Target: a bacterial 4Fe-4S dicluster domain-containing protein, possibly one domain of it: MEANKSRSLMPEIYVSRNRCKRCGVCIELCPSHVYVASEEGYPEPRNIEKCTQCQLCELWCPDYAIEIEVHEDER

Starting antibody Fv, numbered sequentially along each chain: VH: QVQLVQSGAEVKKPGSSVKVSCKASGGTSRRYYLSWVRQAPGQGLEWMGGIIILQGTANYAQKFQGRVTITADESTSTAYMELSSLRSEDTAVYYCARISLDKHRPAYDVWGKGTTVTVSS VL: QSVLTQPPSVSAAPGQKVTISCSGSSSNIGIGHVSWYQQLPGTAPKLLIYDNNKRLSGIPDRFSGSKSGTSATLGITGLQTGDEADYYCGTMYFSGGPSYVFGGGTKLTVL

Predicted structure:
């Protein structure tokens, strides 16, 4: 995946396994299906190229386990 | 200092629709979740639904599913709530309120002053 | 439908302490982040407490919040007549999509 040199178009998603209690809310709510559950039930952002940066998963995570590094294309 | 400016009071007949606007001004960020909360006279706060302004996807409380439509116009920083098939029990003050996505806390930290909608024959 | 239960009213004299409870369930308060809102007569609600126990900037430290299990509590010490208001708890939850719920509200009277 190639990003514009002056701007990164692909977000970074961090999942803290220390905080995550594997409730599955982020997997179910994501409209772009970014996450797939690991064998242990943790969200893995395997389809990150589909992320629209809506931040719903971050905002509604009861454990504060998800952080999205957001960027915008201002053009 | 961000402010949410709502449209003026409305008087409506049963069976009609109302559309209330909520414009964000004075803020530096366009990344927020904007929701509608109503309050009937002498009653508590009732969450109706919300929308992420930049994405345009709305979520609704089950009670209002099918009667409420929440939309946004990013270019004007304005959200709208339309409630159809009005009844007298829809008489209430309708607030818009927001959660800032930049602060990562699911709490309504800015509220509009409310729009009074009166439904009477 | 998610429900948060608050006492309809509480009262205490100026200078005293009051607590306001908010009872929910494992699906809302049990996993959610509780906020508290003050609504003075004739005004819009105003955020006091977020994330269970954190005060919004500018809120005096005589307002405090706590959460235990499926219940939350707002504490107000050093009561002033200006604290007469309706107080609402609120929390996020998930039910087929992102959702939010408020408690029924508590009228505080300062006698």
């Amino acid at each position: 995946m190639e990003a514009n040199k002056s701007r990164s178009l692909m977000p970074e998603i961090y999942v803290s396994r220390n905080r995550c209690k594997r409730c599955g809310v982020c997997i179910e709510l994501c409209p772009s299906h970014v996450y797939v559950a690991s064998e242990e039930g943790y969200p893995e952002p395997r389809n990150i190229e589909k992320c629209t940066q809506c931040q719903l998963c971050e905002l509604w995570c009861p454990d504060y386990a998800i952080e999205i590094e957001v960027h915008e294309d201002e053009r | 200092q961000v402010q949410l400016v709502q449209s003026g009071a409305e008087v409506k007949k049963p069976g009609s629709s109302v559309k209330v606007s909520c414009k964000a001004s004075g803020g530096t960020s366009r990344r927020y979740y904007l929701s509608w909360v109503r309050q009937a006279p002498g009653q508590g706060l009732e969450w109706m639904g919300g929308i992420i302004i930049l994405q345009g996807t709305a979520n609704y409380a089950q009670k209002f599913q099918g009667r409420v439509t929440i939309t946004a116009d990013e270019s004007t920083s304005t959200a709208y709530m339309e409630l159809s098939s009005l009844r007298s029990e829809d008489t209430a003050v309708y607030y818009c309120a927001r959660i800032s996505l930049d602060k990562h806390r699911p709490a309504y930290d800015v509220w509009g002053k409310g729009t009074t909608v009166t439904v009477s024959s | 439908q998610s429900v948060l239960t608050q006492p309809p009213s509480v009262s205490a004299a100026p200078g005293q302490k009051v607590t306001i409870s908010c009872s929910g369930s494992s699906s809302n308060i049990g996993i959610g982040h509780v906020s508290w809102y003050q609504q003075l007569p004739g005004t819009a609600p105003k955020l006091l407490i977020y994330d269970n126990n954190k005060r919004l900037s500018g809120i005096p430290d005589r307002f405090s919040g706590s959460k235990s299990g499926t219940s939350a509590t707002l504490g107000i010490t050093g009561l002033q007549t200006g604290d007469e208001a309706d107080y609402y708890c609120g929390t996020m939850y998930f039910s087929g999509g992102p959702s939010y719920v408020f408690g029924g509200g508590t009228k505080l009277t300062v006698l």

None of these binders was made or assayed, so all structures and binding effects are predictions.

## Heavy-chain R30K

The first change was R to K at position 30 in heavy-chain CDR-H1, where arginine formed a salt bridge with target E72. Predicted binding was about the same, and the starting design remained the reference. Lysine held no lasting target contact, suggesting that this bridge contributed little.

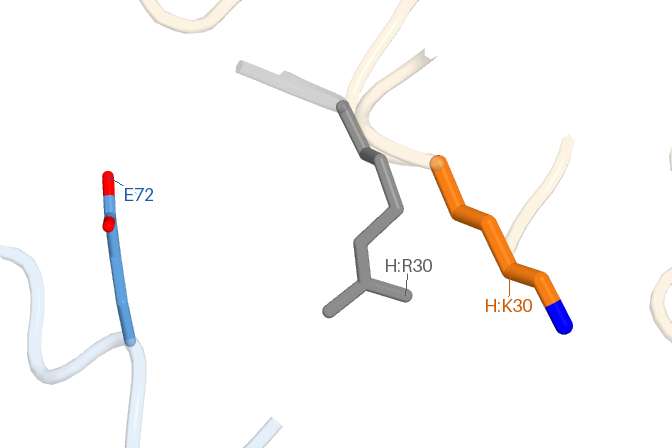
Heavy-chain R30K and target E72, with the old side chain gray, the new one orange and target residues blue. Throughout, dashed lines are the polar contacts of just the one model drawn; some don't hold up in repeat predictions, and the text doesn't count them.

## Heavy-chain P106W

Heavy-chain CDR-H3 was changed from P to W at position 106, where proline only grazed target L59 and Y64. The predicted effect was strongly negative. The variant could not be placed reliably, perhaps because the bulky indole did not fit.

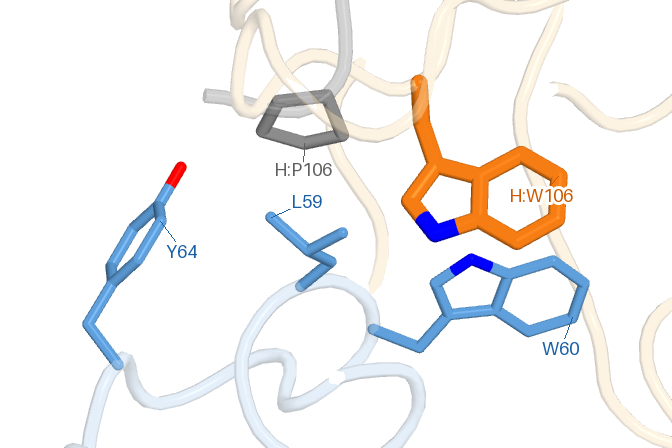
Heavy-chain P106W with target L59, W60 and Y64.

## Heavy-chain Y33F

This variant had Y to F at position 33 in heavy-chain CDR-H1, where tyrosine rested against target W60. It was disfavored by the calculation, and its pose was uncertain. Only a hydroxyl was removed, and the known contact did not explain why that mattered.

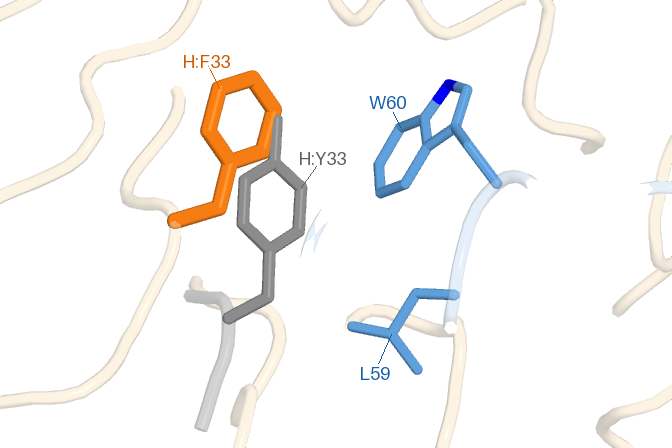
Heavy-chain Y33F with target L59 and W60.

## Heavy-chain Y33N

The same heavy-chain neighbor of target W60 was changed from Y to N at position 33. Predicted binding was weaker, again without a dependable pose. Neither a bare ring nor a small polar group replaced tyrosine, so both its ring and hydroxyl may have mattered.

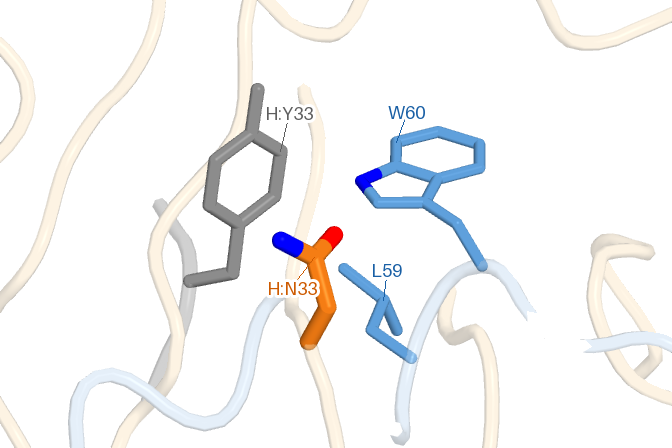
Heavy-chain Y33N with target L59 and W60.

## Light-chain H33Y

Light-chain CDR-L1 received H to Y at position 33. Histidine had lain against target Y64, hydrogen-bonding to it and to the target P62 backbone. The predicted effect was neutral, and the reference stayed. Tyrosine only brushed target P62, but new packing of heavy-chain R105 and P106 against target Y64 and W60, respectively, may have compensated.

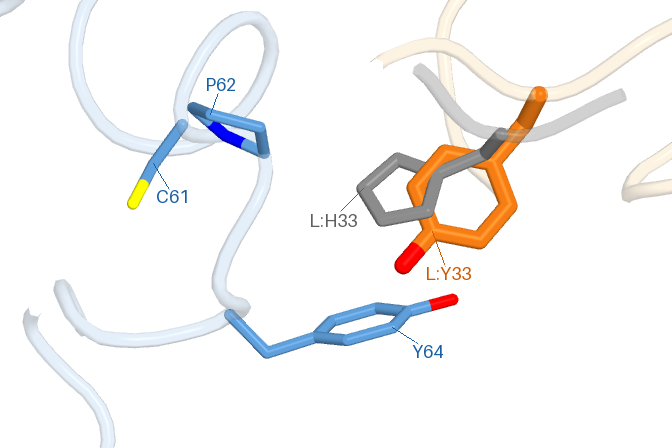
Light-chain H33Y with target C61, P62 and Y64.

## Heavy-chain H104R

The next change was H to R at position 104 in heavy-chain CDR-H3. Histidine had hydrogen-bonded to target Q55 and E58 and leaned on the latter. The variant was expected to be a stronger binder and became the reference. Arginine formed a salt bridge with target E58, lay along E58 and L59, and hydrogen-bonded to the target I68 backbone. Its reach and positive charge probably suited this acidic spot.

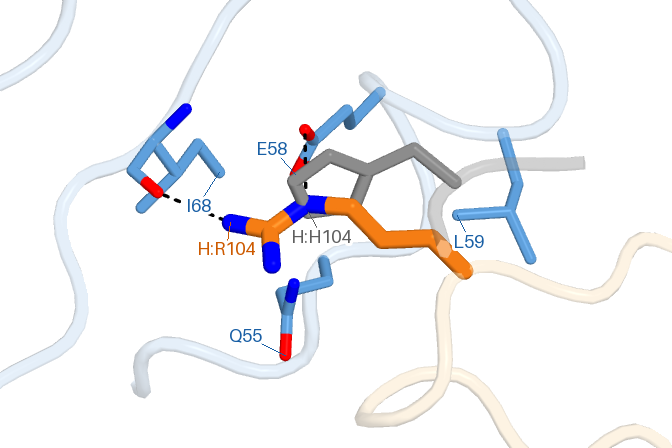
Heavy-chain H104R with target Q55, E58, L59 and I68.

## Heavy-chain I52F

In heavy-chain CDR-H2, I to F at position 52 replaced a side chain nestled against target C54 and L56. Predicted binding was much weaker. No trustworthy pose emerged; the rigid ring may have been too large for a space that suited isoleucine.

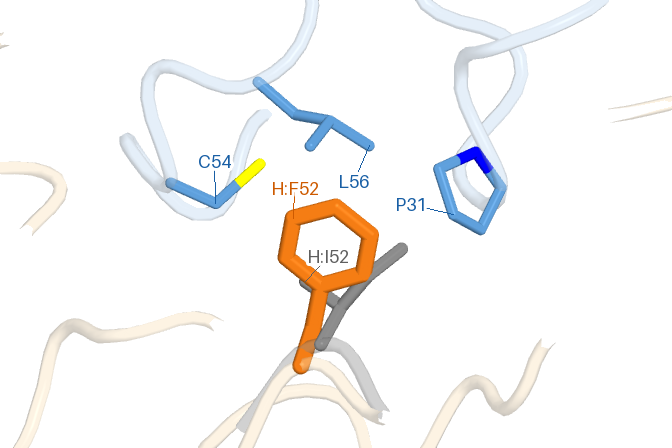
Heavy-chain I52F, laid onto the earlier design's pose, with target P31, C54 and L56.

## Light-chain D51E

Light-chain CDR-L2 was changed from D to E at position 51, where aspartate touched and hydrogen-bonded to target Y64. The calculation disfavored the variant. Glutamate made only faint contact with that tyrosine, and heavy-chain R31 lost its salt bridge to target E72. The extra methylene probably put the carboxylate out of position.

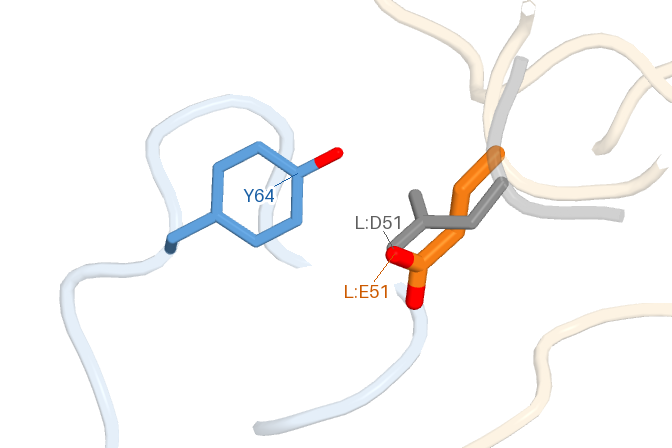
Light-chain D51E with target Y64.

## Heavy-chain R104N

Heavy-chain R to N at position 104 replaced the arginine that bridged to target E58 and contacted target L59 and the I68 backbone. The predicted effect was negative. Asparagine scarcely reached target E58 and L59, and was presumably too short and lacked the needed charge.

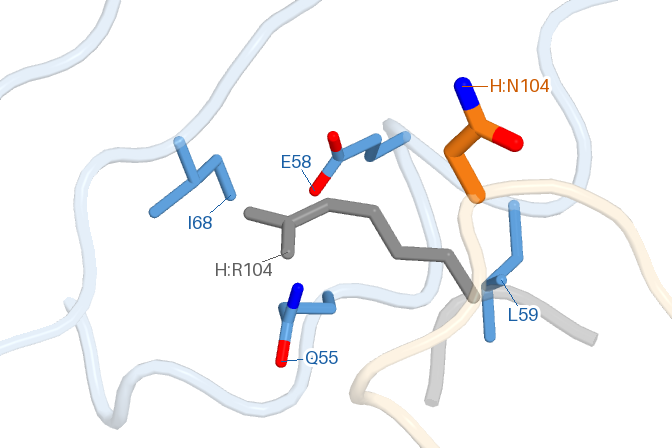
Heavy-chain R104N with target Q55, E58, L59 and I68.

## Heavy-chain P106G

This variant carried heavy-chain P to G at position 106, where the reference's proline sat against target L59. It was expected to be a weaker binder. Glycine kept little of that contact, and losing the ring may also have loosened the loop.

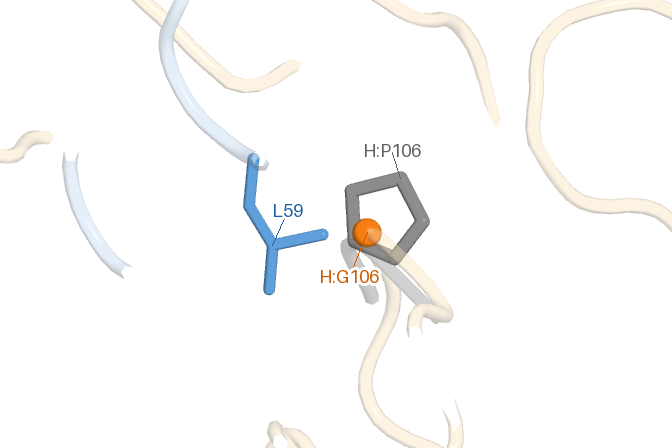
Heavy-chain P106G with target L59.

## Heavy-chain Q55S

Heavy-chain CDR-H2 received Q to S at position 55. Glutamine had touched target P31 and T52 and hydrogen-bonded to target S32 and T52. Predicted binding was essentially unchanged, and glutamine was kept. Serine settled against target C54 instead, so those hydrogen bonds appeared dispensable.

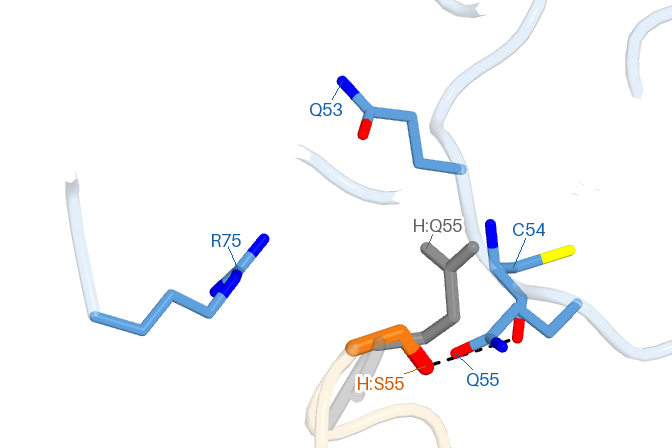
Heavy-chain Q55S, with the old binder laid onto the new pose, beside target Q53, C54, Q55 and R75.

## Heavy-chain R104S

Heavy-chain R to S at position 104 removed the arginine contacting target E58, L59 and the I68 backbone. Predicted binding was weaker. Serine still hydrogen-bonded to target E58, but as with histidine and asparagine, a shorter polar group seemed unable to match arginine's salt bridge and packing.

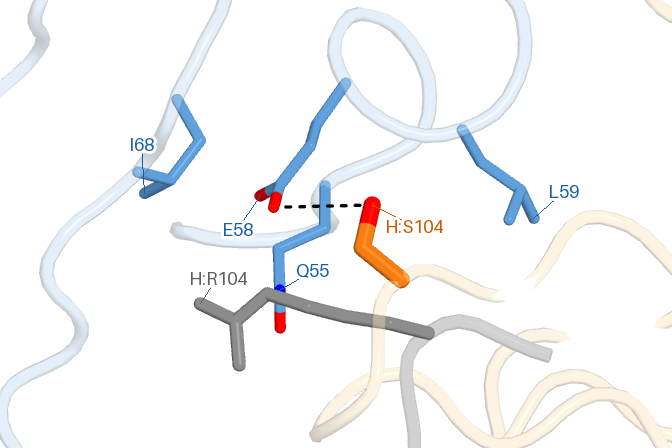
Heavy-chain R104S with target Q55, E58, L59 and I68.

## Heavy-chain P106Q

The heavy-chain proline resting on target L59 was changed again, from P to Q at position 106. The calculation favored this variant, which became the reference. Glutamine hydrogen-bonded to the backbone of target L59 and C61 and lay against target Y64, its slender amide arm probably reaching otherwise unpaired backbone groups. The pose shifted too: heavy-chain R104 gained a salt bridge to target E67, while heavy-chain R31 lost its bridge to target E72.

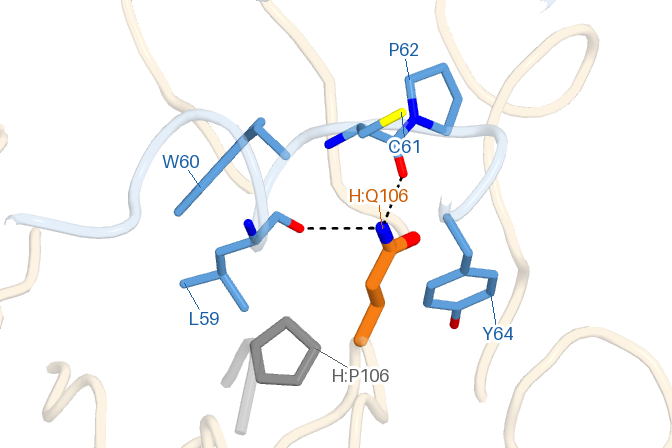
Heavy-chain P106Q with target L59, W60, C61, P62 and Y64.

## Heavy-chain Q106L

Heavy-chain Q to L at position 106 replaced the glutamine that touched target Y64 and bonded to the target L59 and C61 backbone. The predicted effect was negative. Leucine leaned on target L59 and W60, and the pose moved. Since leucine is similar in size, the loss suggested that glutamine's hydrogen bonds mattered more than filling space.

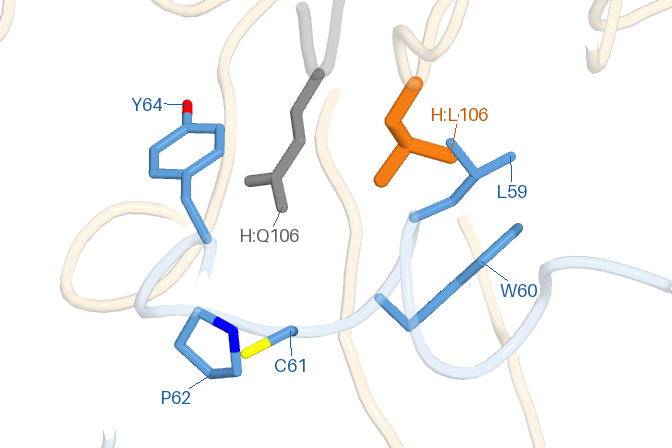
Heavy-chain Q106L with target L59, W60, C61, P62 and Y64.

## Heavy-chain R31L

Heavy-chain CDR-H1 was changed from R to L at position 31, where arginine now only skimmed target Q55 and V70. The variant was expected to be a much weaker binder and had no reliable pose. Such light contacts did not explain the drop, though losing a positive charge near acidic target residues may have contributed.

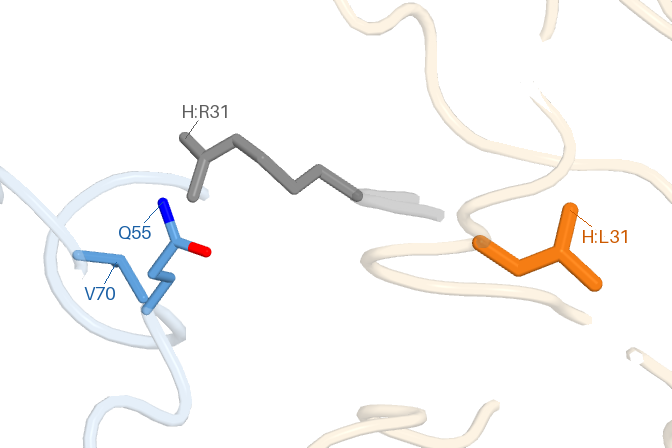
Heavy-chain R31L, laid onto the earlier design's pose, with target Q55 and V70.

## Light-chain G32Y

In light-chain CDR-L1, G to Y at position 32 replaced a residue with no persistent target contact. Predicted binding was stronger, and the variant became the reference. Tyrosine lay against target W60 and P62 and hydrogen-bonded to the W60 backbone, probably filling unused space with both ring packing and a polar anchor. Heavy-chain Y33 and T57 also gained contact with target L56.

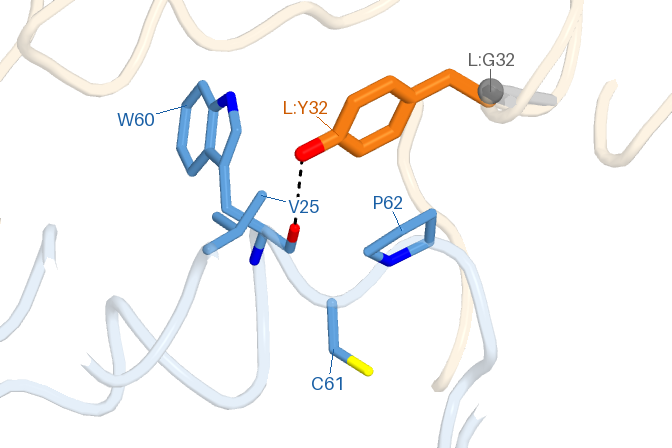
Light-chain G32Y with target V25, W60, C61 and P62.

## Heavy-chain R105S

Heavy-chain CDR-H3 received R to S at position 105, where arginine made only glancing contact with target Y64. The calculation showed no clear preference, so the reference stayed. Serine just brushed target L59 and Y64, suggesting that this side chain contributed little.

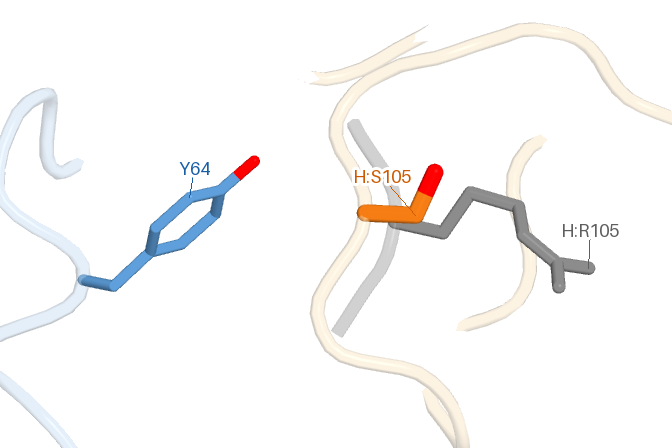
Heavy-chain R105S with target Y64.

## The resulting design

The best design combined heavy-chain H104R and P106Q with light-chain G32Y. It was expected to be a much stronger binder than the start, and its interface was modelled with confidence.

Final sequence: VH: QVQLVQSGAEVKKPGSSVKVSCKASGGTSRRYYLSWVRQAPGQGLEWMGGIIILQGTANYAQKFQGRVTITADESTSTAYMELSSLRSEDTAVYYCARISLDKRRQAYDVWGKGTTVTVSS VL: QSVLTQPPSVSAAPGQKVTISCSGSSSNIGIYHVSWYQQLPGTAPKLLIYDNNKRLSGIPDRFSGSKSGTSATLGITGLQTGDEADYYCGTMYFSGGPSYVFGGGTKLTVL

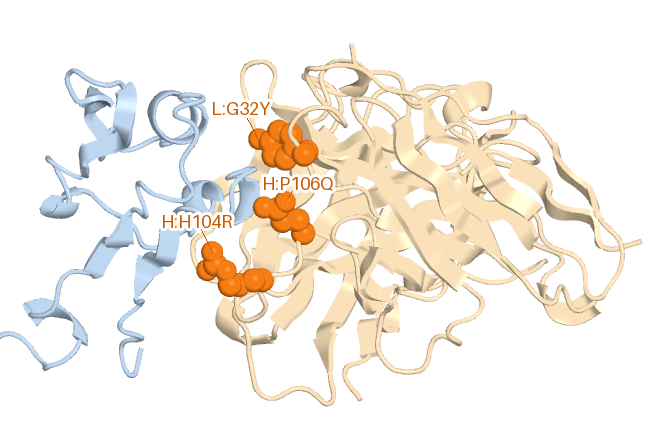
The whole final complex, with the target pale blue, the binder pale orange and side chains that differ from the start as orange spheres.

## What the predictions favored

The interface centered on the target stretch from C54 to Y64. The predictions favored a long, positive side chain at heavy-chain 104 for target E58, even though that arginine ended up near like-charged target R19. They favored glutamine at heavy-chain 106 to bond with the target L59 and C61 backbone, and tyrosine at light-chain 32 to cover target W60 and P62.

They also favored keeping heavy-chain Y33 against target L56, L59 and W60, compact heavy-chain I52 against target C54 and L56, short light-chain D51 at target Y64, and heavy-chain R31, which finally hydrogen-bonded to target Q55. Heavy-chain L101 and light-chain M92, F94 and P98 supplied further hydrophobic contact but were never varied. Heavy-chain 30, 55 and 105 and light-chain 33 each tolerated the one change tried.

The changes to avoid, by these predictions, were large rings at heavy-chain 52 or 106, glycine or leucine at heavy-chain 106, short neutral residues at heavy-chain 104, leucine at heavy-chain 31, phenylalanine or asparagine at heavy-chain 33, and a longer acid at light-chain 51.